# An antibody Fv against a RelE-family toxin from Capnocytophaga

Target toxin: MKTKWTINAKLALFNTLDYWTERNDSETYSNKIIVETEKALKEIQENPYQKKYYSEKINLYLKIFFKGKFALYYRIIEEETTIWIIDFRSTKQKPLF

Starting antibody: VH: EVQLVESGGGLVQPGGSLRLSCAASEFTESYPVMSWVRQAPGKGLEWVSVIYGIILKFYADSVKGRFTISRDSSKNTLYLQMNSLRAEDTAVYYCARTKNKATLAYWGQGTLVTVSS VL: DIQMTQPPSPLFASVGDRVTITCRASQSIGYSLAWYQQKPGKAPKLLIYKRSNLQSGVPSRFSGSGSETEFTLTISSLQPDDFATYYCQQSLTVPTTFGQGTKVEIK

The predicted pose of the binder on its target:
């Protein structure tokens, strides 16, 4: 399955990277977030139908990663053989479910 | 200081394709934020695209759907695949490394792309 | 998109002059502004980032000021090496945008 990102999810990740780069006056932590996000995407692609973090009501999967600090929310569209990344959040934010 | 070298420019007919490369001499980080910026002859600077890591990519509206930014993390090489080229794409193309808040701290020497019949 | 406006080119000056170049943003960008110098046939060179921070290796005669929508690059005493085109850039958003450039020419 290939992955695609909604515009909202792209902007959410971008804003997170910009926040930490500005706060730290350094790209170091933002680059770690990128690396961990890419690892999480690979794990989602290897096992997209995991049951631990799934909401039937809104048909949304959740992947928590980077030592519990961040979350990817995704939806599987089987007709397109595509995993859609719907949102990216810090776990300090209110979860979607 | 980081040295950036662009290559792959040349003369191409409208509707053609080119792939630009940008090689870095060294980086201390795995995924520096990288951009392509172009400058048409006698004109100002126009941002084209930026890549964060491998996955997060943004494009200027003028190139969206025709150009693809990518990188090879194992070689510290940045690419710009340019398809469906038009006369207005004629420019010197620079790769650049981003500093704080999209500031372009290190620039390559540029490679010329000419789109002409 | 945030539009960046620079005054008409060229700006004529003599060696030793105090030169100011202005840049206006179409909306507030706080202090997320950079200045670049470009000479013919060369790549742009970063001079100033985050409005007023001098990039390493840039002479101290260059300085930046302003905020929100109005910004100024100042060359305290123009040197022969300073005849070039100067671009401002808003670095707040994607797409990042540049001014059209202000060429400083010998008077």
């Amino acid at each position: 399955m290939k992955t695609k990102w909604t515009i909202n999810a792209k902007l959410a990740l971008f804003n997170t990277l910009d926040y930490w780069t500005e706060r730290n006056d350094s790209e170091t932590y933002s680059n770690k977030i990128i690396v961990e996000t890419e690892k999480a995407l690979k794990e989602i692609q290897e096992n997209p139908y995991q049951k631990k973090y799934y909401s039937e009501k809104i048909n949304l999967y959740l992947k928590i990663f980077f030592k519990g600090k961040f979350a990817l929310y995704y939806r599987i569209i089987e007709e397109e053989t595509t995993i859609w990344i719907i949102d990216f959040r810090s776990t300090k934010q209110k979860p979607l479910f | 200081e980081v040295q950036l070298v662009e290559s792959g420019g040349g003369l191409v007919q409208p509707g053609g394709s080119l792939r630009l490369s940008c090689a870095a001499s060294e980086f201390t980080e795995s995924y520096p934020v990288m951009s392509w910026v172009r400058q048409a002859p006698g004109k100002g600077l126009e941002w084209v695209s930026v890549i964060y890591g491998i996955i997060l990519k943004f494009y200027a509206d003028s190139v969206k759907g025709r150009f693809t930014i990518s990188r090879d993390s194992s070689k510290n090489t940045l690419y710009l695949q340019m398809n469906s080229l038009r006369a207005e794409d004629t420019a010197v193309y620079y790769c650049a490394r981003t500093k704080n808040k999209a500031t372009l701290a290190y620039w390559g020497q540029g490679t010329l792309v000419t789109v002409s019949s | 998109d945030i539009q960046m406006t620079q005054p008409p080119s060229p700006l004529f000056a003599s060696v030793g002059d105090r030169v100011t170049i202005t840049c206006r943003a179409s909306q507030s960008i706080g202090y997320s502004l950079a200045w670049y110098q470009q000479k013919p046939g060369k790549a742009p060179k970063l001079l100033i980032y985050k409005r007023s921070n001098l990039q390493s290796g840039v002479p101290s005669r260059f300085s930046g000021s302003g905020s929100e929508t109005e910004f100024t690059l100042t060359i305290s005493s123009l040197q022969p090496d300073d005849f070039a085109t100067y671009y401002c850039q808003q670095s707040l958003t994607v797409p990042t945008t540049f001014g059209q450039g202000t060429k400083v020419e010998i008077k």

Antibody residues carry H: (heavy) or L: (light) and are numbered sequentially along each chain; unprefixed residues belong to the toxin.

The site is mostly helical. CDR-H2 covers a hydrophobic surface formed by Leu13, Phe14, Leu17, Leu41 and the strand residue Trp5, bordered by Lys10 and Glu38. Basic antibody residues meet Asp18, Glu22 and Glu27.

All structures and binding outcomes here come from computation, not experiment. Each step alters the parent sequence, the best design so far.

## Step 1

H:Ile55Gly/L:Tyr31Trp removes a CDR-H2 side chain lying against Trp5, Thr37, Glu38 and Leu41, and replaces a CDR-L1 tyrosine without steady contacts. In this variant, predicted binding is weaker than in the parent sequence.

The pose shifts, H:Gly55 makes only a backbone hydrogen bond to Glu38, and L:Trp31 finds no steady partner. Lost hydrophobic packing is the likely cost.

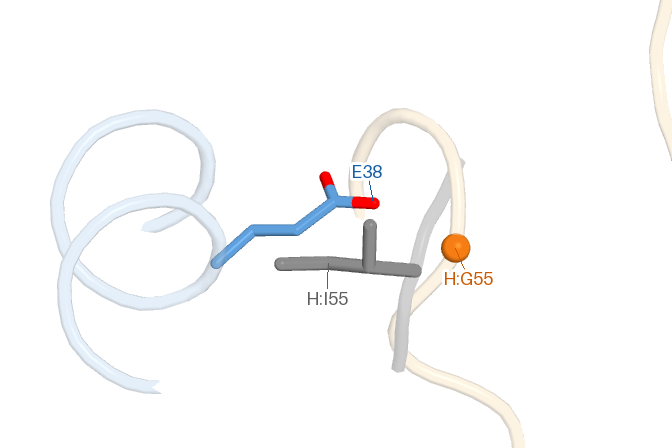
H:Ile55Gly near Glu38, with the old binder laid onto the new pose (old side chain gray, new orange, target blue). Each close-up shows one of several predicted models, with close polar atoms joined by dashes; the discussion ignores those that don't recur across predictions.

## Step 2

H:Lys57Asp reverses a CDR-H2 charge that grazes Lys10. According to the prediction, it makes the antibody better at holding the toxin, and it is kept.

H:Asp57 forms a salt bridge with Lys10, plausibly turning repulsion into attraction. Elsewhere, H:Lys75 pairs with Glu38.

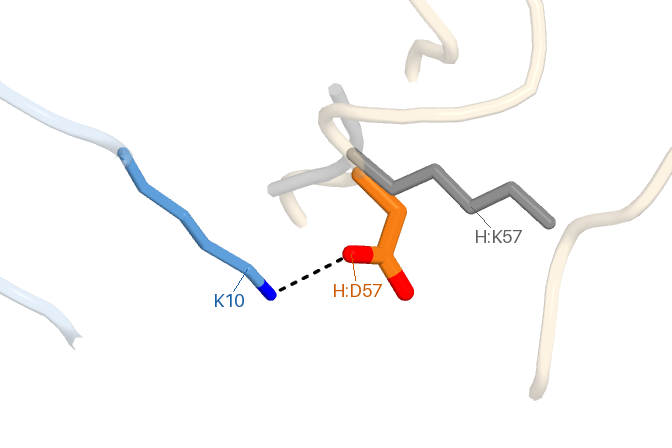
H:Lys57Asp beside Lys10.

## Step 3

H:Tyr52Glu/H:Leu56Phe replaces a CDR-H2 ring resting on Phe14 and Ile34, and a leucine touching Lys10, Leu13 and Phe14. The modelled variant looks like a far worse binder than the parent sequence.

No reliable pose emerges. Placing a carboxylate against hydrophobic residues may be costly, but no contacts confirm this.

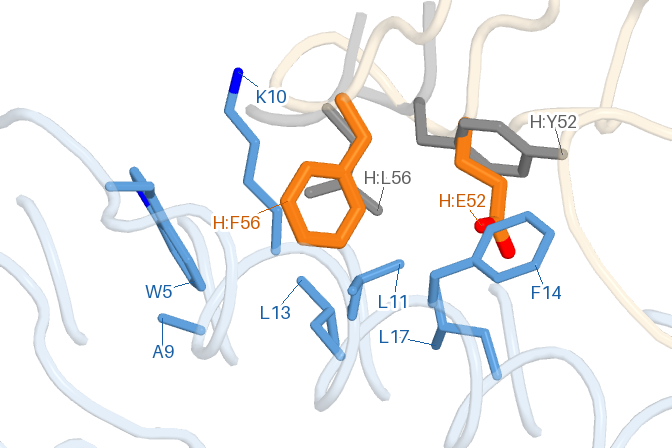
H:Tyr52Glu/H:Leu56Phe with Lys10, Leu13, Phe14 and Leu17.

## Step 4

H:Leu56Ile/H:Lys99Ile changes the same leucine and a CDR-H3 lysine that brushes Glu27. The resulting antibody is predicted to grip less firmly.

H:Ile56 trades Lys10 and Phe14 for Trp5. H:Ile99 still brushes Glu27, but neighbouring H:Asn100 loses its backbone hydrogen bond there. Either change could be responsible.

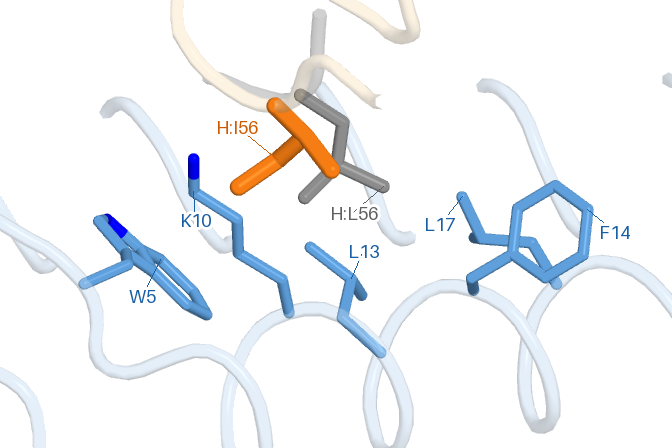
H:Leu56Ile among Trp5, Lys10, Leu13 and Phe14.

## Step 5

H:Ile54Val/H:Leu56Phe shortens a CDR-H2 residue lying against Glu38 and enlarges the same leucine. Computed binding is weaker than in the parent sequence.

H:Val54 preserves its contacts and H:Phe56 adds Trp5, but both salt bridges from step 2 disappear, and H:Tyr52 leaves Ile34. The larger ring may displace the loop.

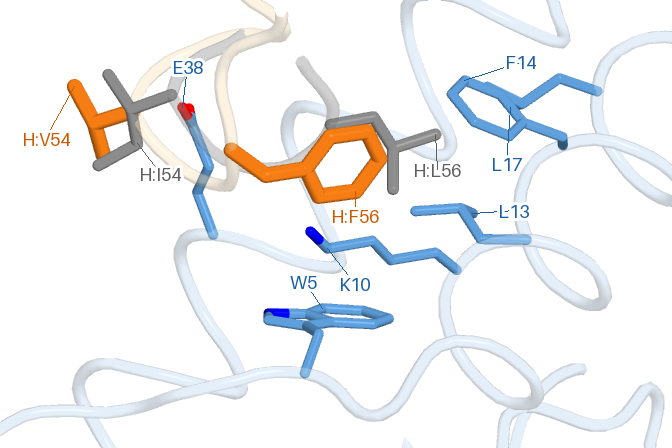
H:Ile54Val/H:Leu56Phe with Trp5, Lys10, Phe14 and Glu38.

## Step 6

H:Pro32Leu/H:Ile55Val/L:Ser32Arg alters a CDR-H1 proline on Asn31 and Ile34, the isoleucine spanning Trp5 and Leu41, and an unengaged CDR-L1 serine. The prediction has this antibody holding the toxin better, and all three changes carry forward.

H:Leu32 adds Val35, H:Val55 makes a backbone hydrogen bond to Trp5, and L:Arg32 forms salt bridges with Asp18 and Glu22. Charge pairing probably helps, although no change is tested alone.

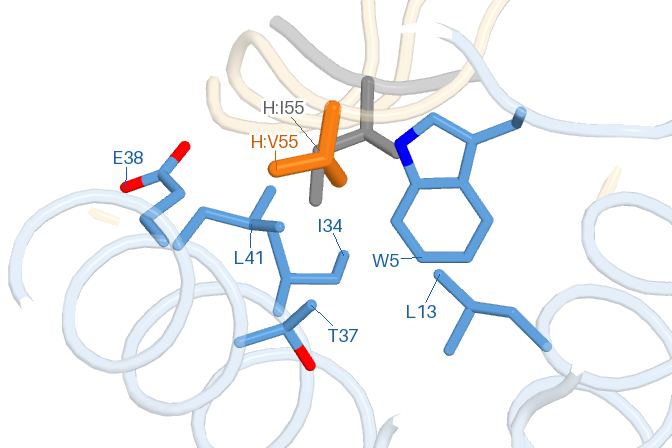
H:Ile55Val among Trp5, Thr37, Glu38 and Leu41.

## Step 7

H:Lys101Leu/L:Pro95Tyr replaces a CDR-H3 lysine that touches Phe14 and pairs with Asp18, plus a CDR-L3 proline lacking steady contacts. In the model it looks like a better binder, and it becomes the parent sequence.

H:Leu101 covers Phe14, Leu17 and Asp18, while L:Tyr95 only skims Ile7. With L:Arg32 already pairing with Asp18, nonpolar packing may be worth more than a second salt bridge.

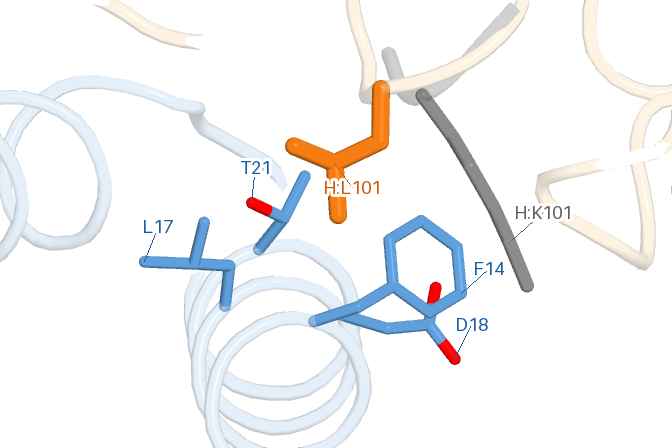
H:Lys101Leu with Phe14, Leu17, Asp18 and Thr21.

## Step 8

H:Leu56Ile/L:Val94Ala changes the leucine now on Lys10 and Leu13 and trims a CDR-L3 valine on Phe14. The pair yields a firmer predicted grip and is retained.

H:Ile56 keeps both contacts and, like H:Val55, gains packing against Trp5; L:Ala94 still reaches Phe14. Given step 4, the value of isoleucine seems to depend on its surroundings, or the accompanying changes decide the result.

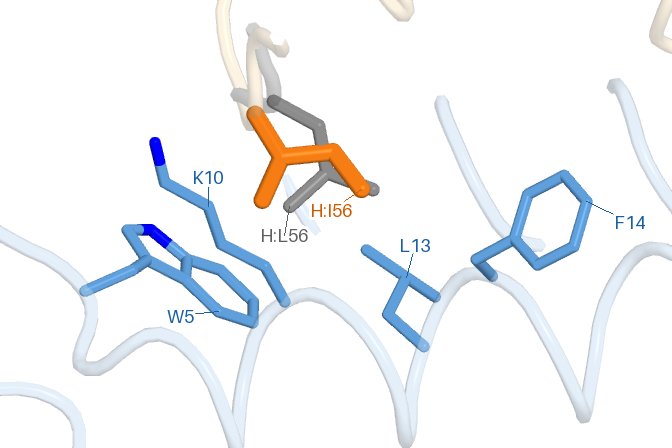
H:Leu56Ile with Trp5, Lys10, Leu13 and Phe14.

## Step 9

H:Ile56Thr/H:Phe58Tyr/H:Thr98Ala alters that isoleucine, a CDR-H2 ring on Lys10, Leu11 and Phe14, and a CDR-H3 threonine grazing Glu27. Binding is predicted to be weaker than in the parent sequence.

H:Thr56 retains only Trp5. H:Tyr58 hydrogen-bonds to the Lys10 backbone but leaves Leu11 and Phe14, while H:Ala98 stays marginal. One hydrogen bond apparently cannot repay the lost packing.

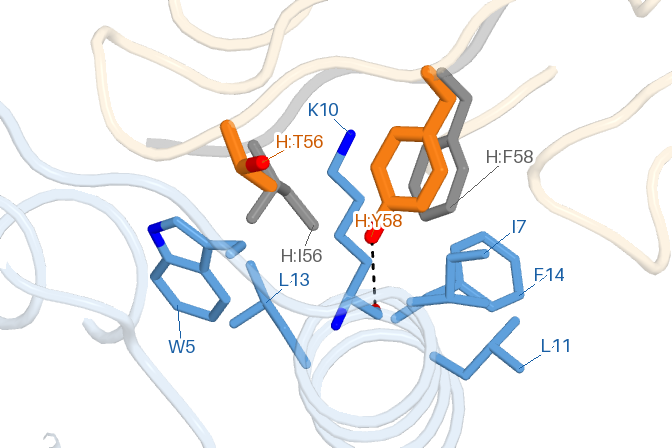
H:Ile56Thr/H:Phe58Tyr with Trp5, Lys10, Leu11 and Phe14.

## Step 10

H:Ile54Asn/L:Tyr31Ser replaces the isoleucine whose backbone bonds to Glu38 and a tyrosine now hydrogen-bonded to Glu22. By the prediction, the antibody is about as good at holding the toxin, so the parent sequence stays.

H:Asn54 hydrogen-bonds to Glu38. L:Ser31 lets go of Glu22, but L:Lys50 in CDR-L2 pairs with it, perhaps compensating.

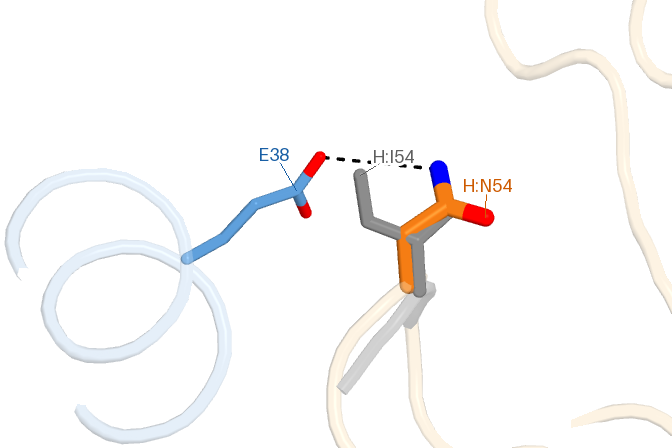
H:Ile54Asn beside Glu38.

## Step 11

H:Asp57Asn/H:Leu101Asn neutralizes the partner of Lys10 and replaces the leucine covering Phe14, Leu17, Asp18 and Thr21. The modelled variant looks like neither a better nor a worse binder, and is not adopted.

H:Asn57 hydrogen-bonds to Lys10, and H:Asn101 to Asp18. These bonds may offset the lost salt bridge and packing.

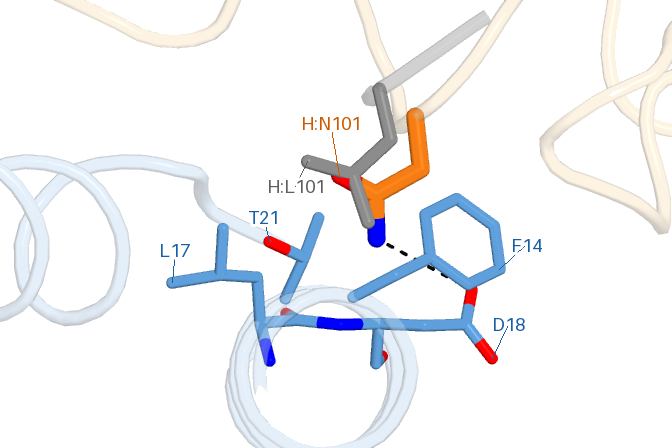
H:Leu101Asn with Phe14, Leu17, Asp18 and Thr21.

## Step 12

H:Val55Asp/L:Arg32Glu replaces the valine against Trp5, Thr37, Glu38 and Leu41, and the arginine bridging Asp18 and Glu22. The expected grip is far less firm than that of the parent sequence.

H:Asp55 has no lasting contact, and L:Glu32 sits close to two like charges. Lost packing and repulsion probably compound each other.

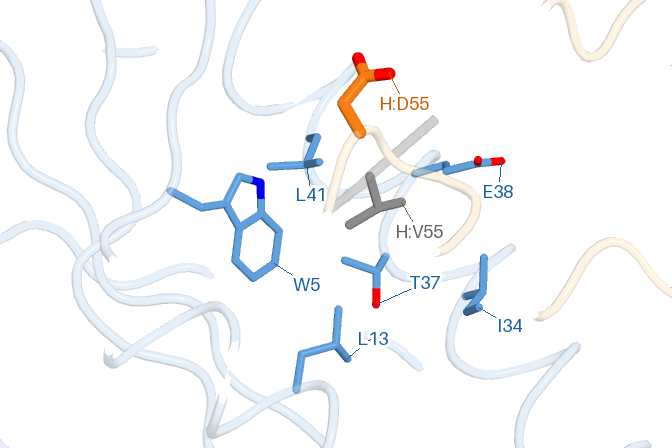
H:Val55Asp with Trp5, Thr37, Glu38 and Leu41.

## Step 13

H:Ser30Asn/H:Tyr52His/H:Asp57Tyr changes a CDR-H1 serine skimming Glu27 and Asn31, the tyrosine on Phe14, Leu17 and Ile34, and the aspartate paired with Lys10. Computed binding is weaker than in the parent sequence.

H:Asn30 remains peripheral, H:His52 reaches only Phe14, and H:Tyr57 keeps just the backbone bond to Lys10. Reduced packing and an unreplaced salt bridge are plausible causes.

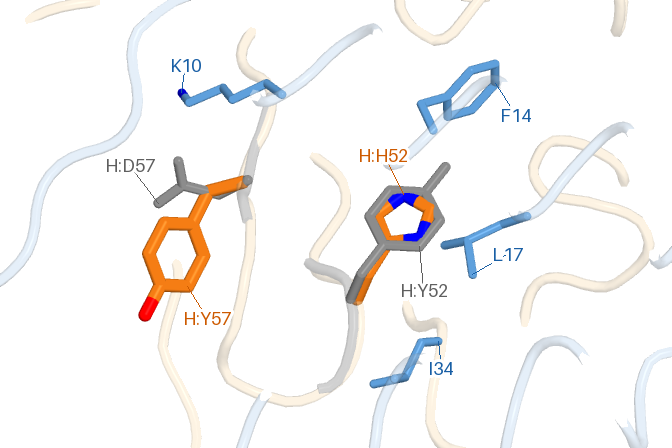
H:Tyr52His/H:Asp57Tyr with Lys10, Phe14, Leu17 and Ile34.

## Step 14

H:Phe58Tyr/H:Leu101Ile alters two residues that share Phe14, the first also touching Lys10 and Leu11, the second Leu17, Asp18 and Thr21. According to the prediction, the antibody becomes far worse at holding the toxin.

H:Ile101 keeps the same partners, whereas H:Tyr58 again abandons Leu11 and Phe14 for the Lys10 backbone. This casts suspicion on the hydroxyl, although the contacts do not explain so large a loss.

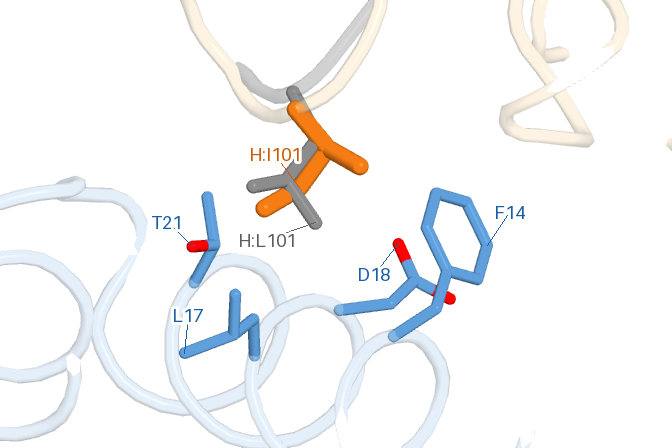
H:Leu101Ile with Phe14, Leu17, Asp18 and Thr21.

## Step 15

H:Asn100Leu/L:Ala94Pro replaces a CDR-H3 residue that touches Thr21 and bonds through its backbone to Glu27, plus the alanine on Phe14. In the model it looks about as good a binder as the parent sequence, which stands.

Both positions keep their contacts, though H:Val55 loses Leu41. The tolerance at H:100 may reflect a bond that needs no particular side chain.

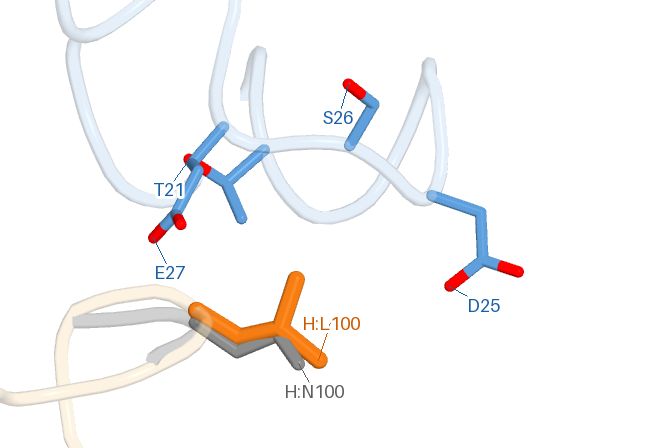
H:Asn100Leu near Thr21, Asp25 and Glu27.

## The resulting design

The best design comes from step 8 and is predicted to bind far better than the start, with a confidently modelled interface. It carries H:Pro32Leu/H:Ile55Val/H:Leu56Ile/H:Lys57Asp/H:Lys101Leu and L:Ser32Arg/L:Val94Ala/L:Pro95Tyr.

Final antibody: VH: EVQLVESGGGLVQPGGSLRLSCAASEFTESYLVMSWVRQAPGKGLEWVSVIYGIVIDFYADSVKGRFTISRDSSKNTLYLQMNSLRAEDTAVYYCARTKNLATLAYWGQGTLVTVSS VL: DIQMTQPPSPLFASVGDRVTITCRASQSIGYRLAWYQQKPGKAPKLLIYKRSNLQSGVPSRFSGSGSETEFTLTISSLQPDDFATYYCQQSLTAYTTFGQGTKVEIK

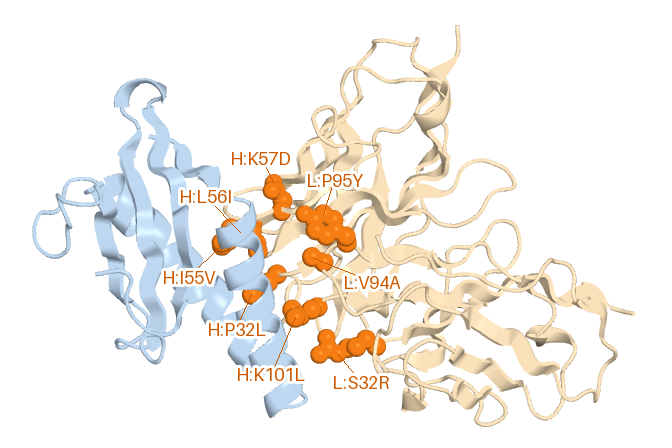
The final complex, with the toxin pale blue, the antibody pale orange and changed side chains as orange spheres.

## What the toxin wants

The predictions favor a hydrophobic CDR-H2 core: tyrosine at H:52 and phenylalanine at H:58 around Phe14, with aliphatic side chains at H:55 and H:56 against Trp5. Around it they favor leucine at H:32, aspartate at H:57 facing Lys10, arginine at L:32 facing Asp18 and Glu22, and leucine at H:101. Asparagines at H:57 and H:101 are tolerated together.

The choices to avoid, all inferred from combined changes, are acids at H:52, H:55 or L:32, glycine at H:55, histidine at H:52, phenylalanine or threonine at H:56, and tyrosine at H:57 or H:58.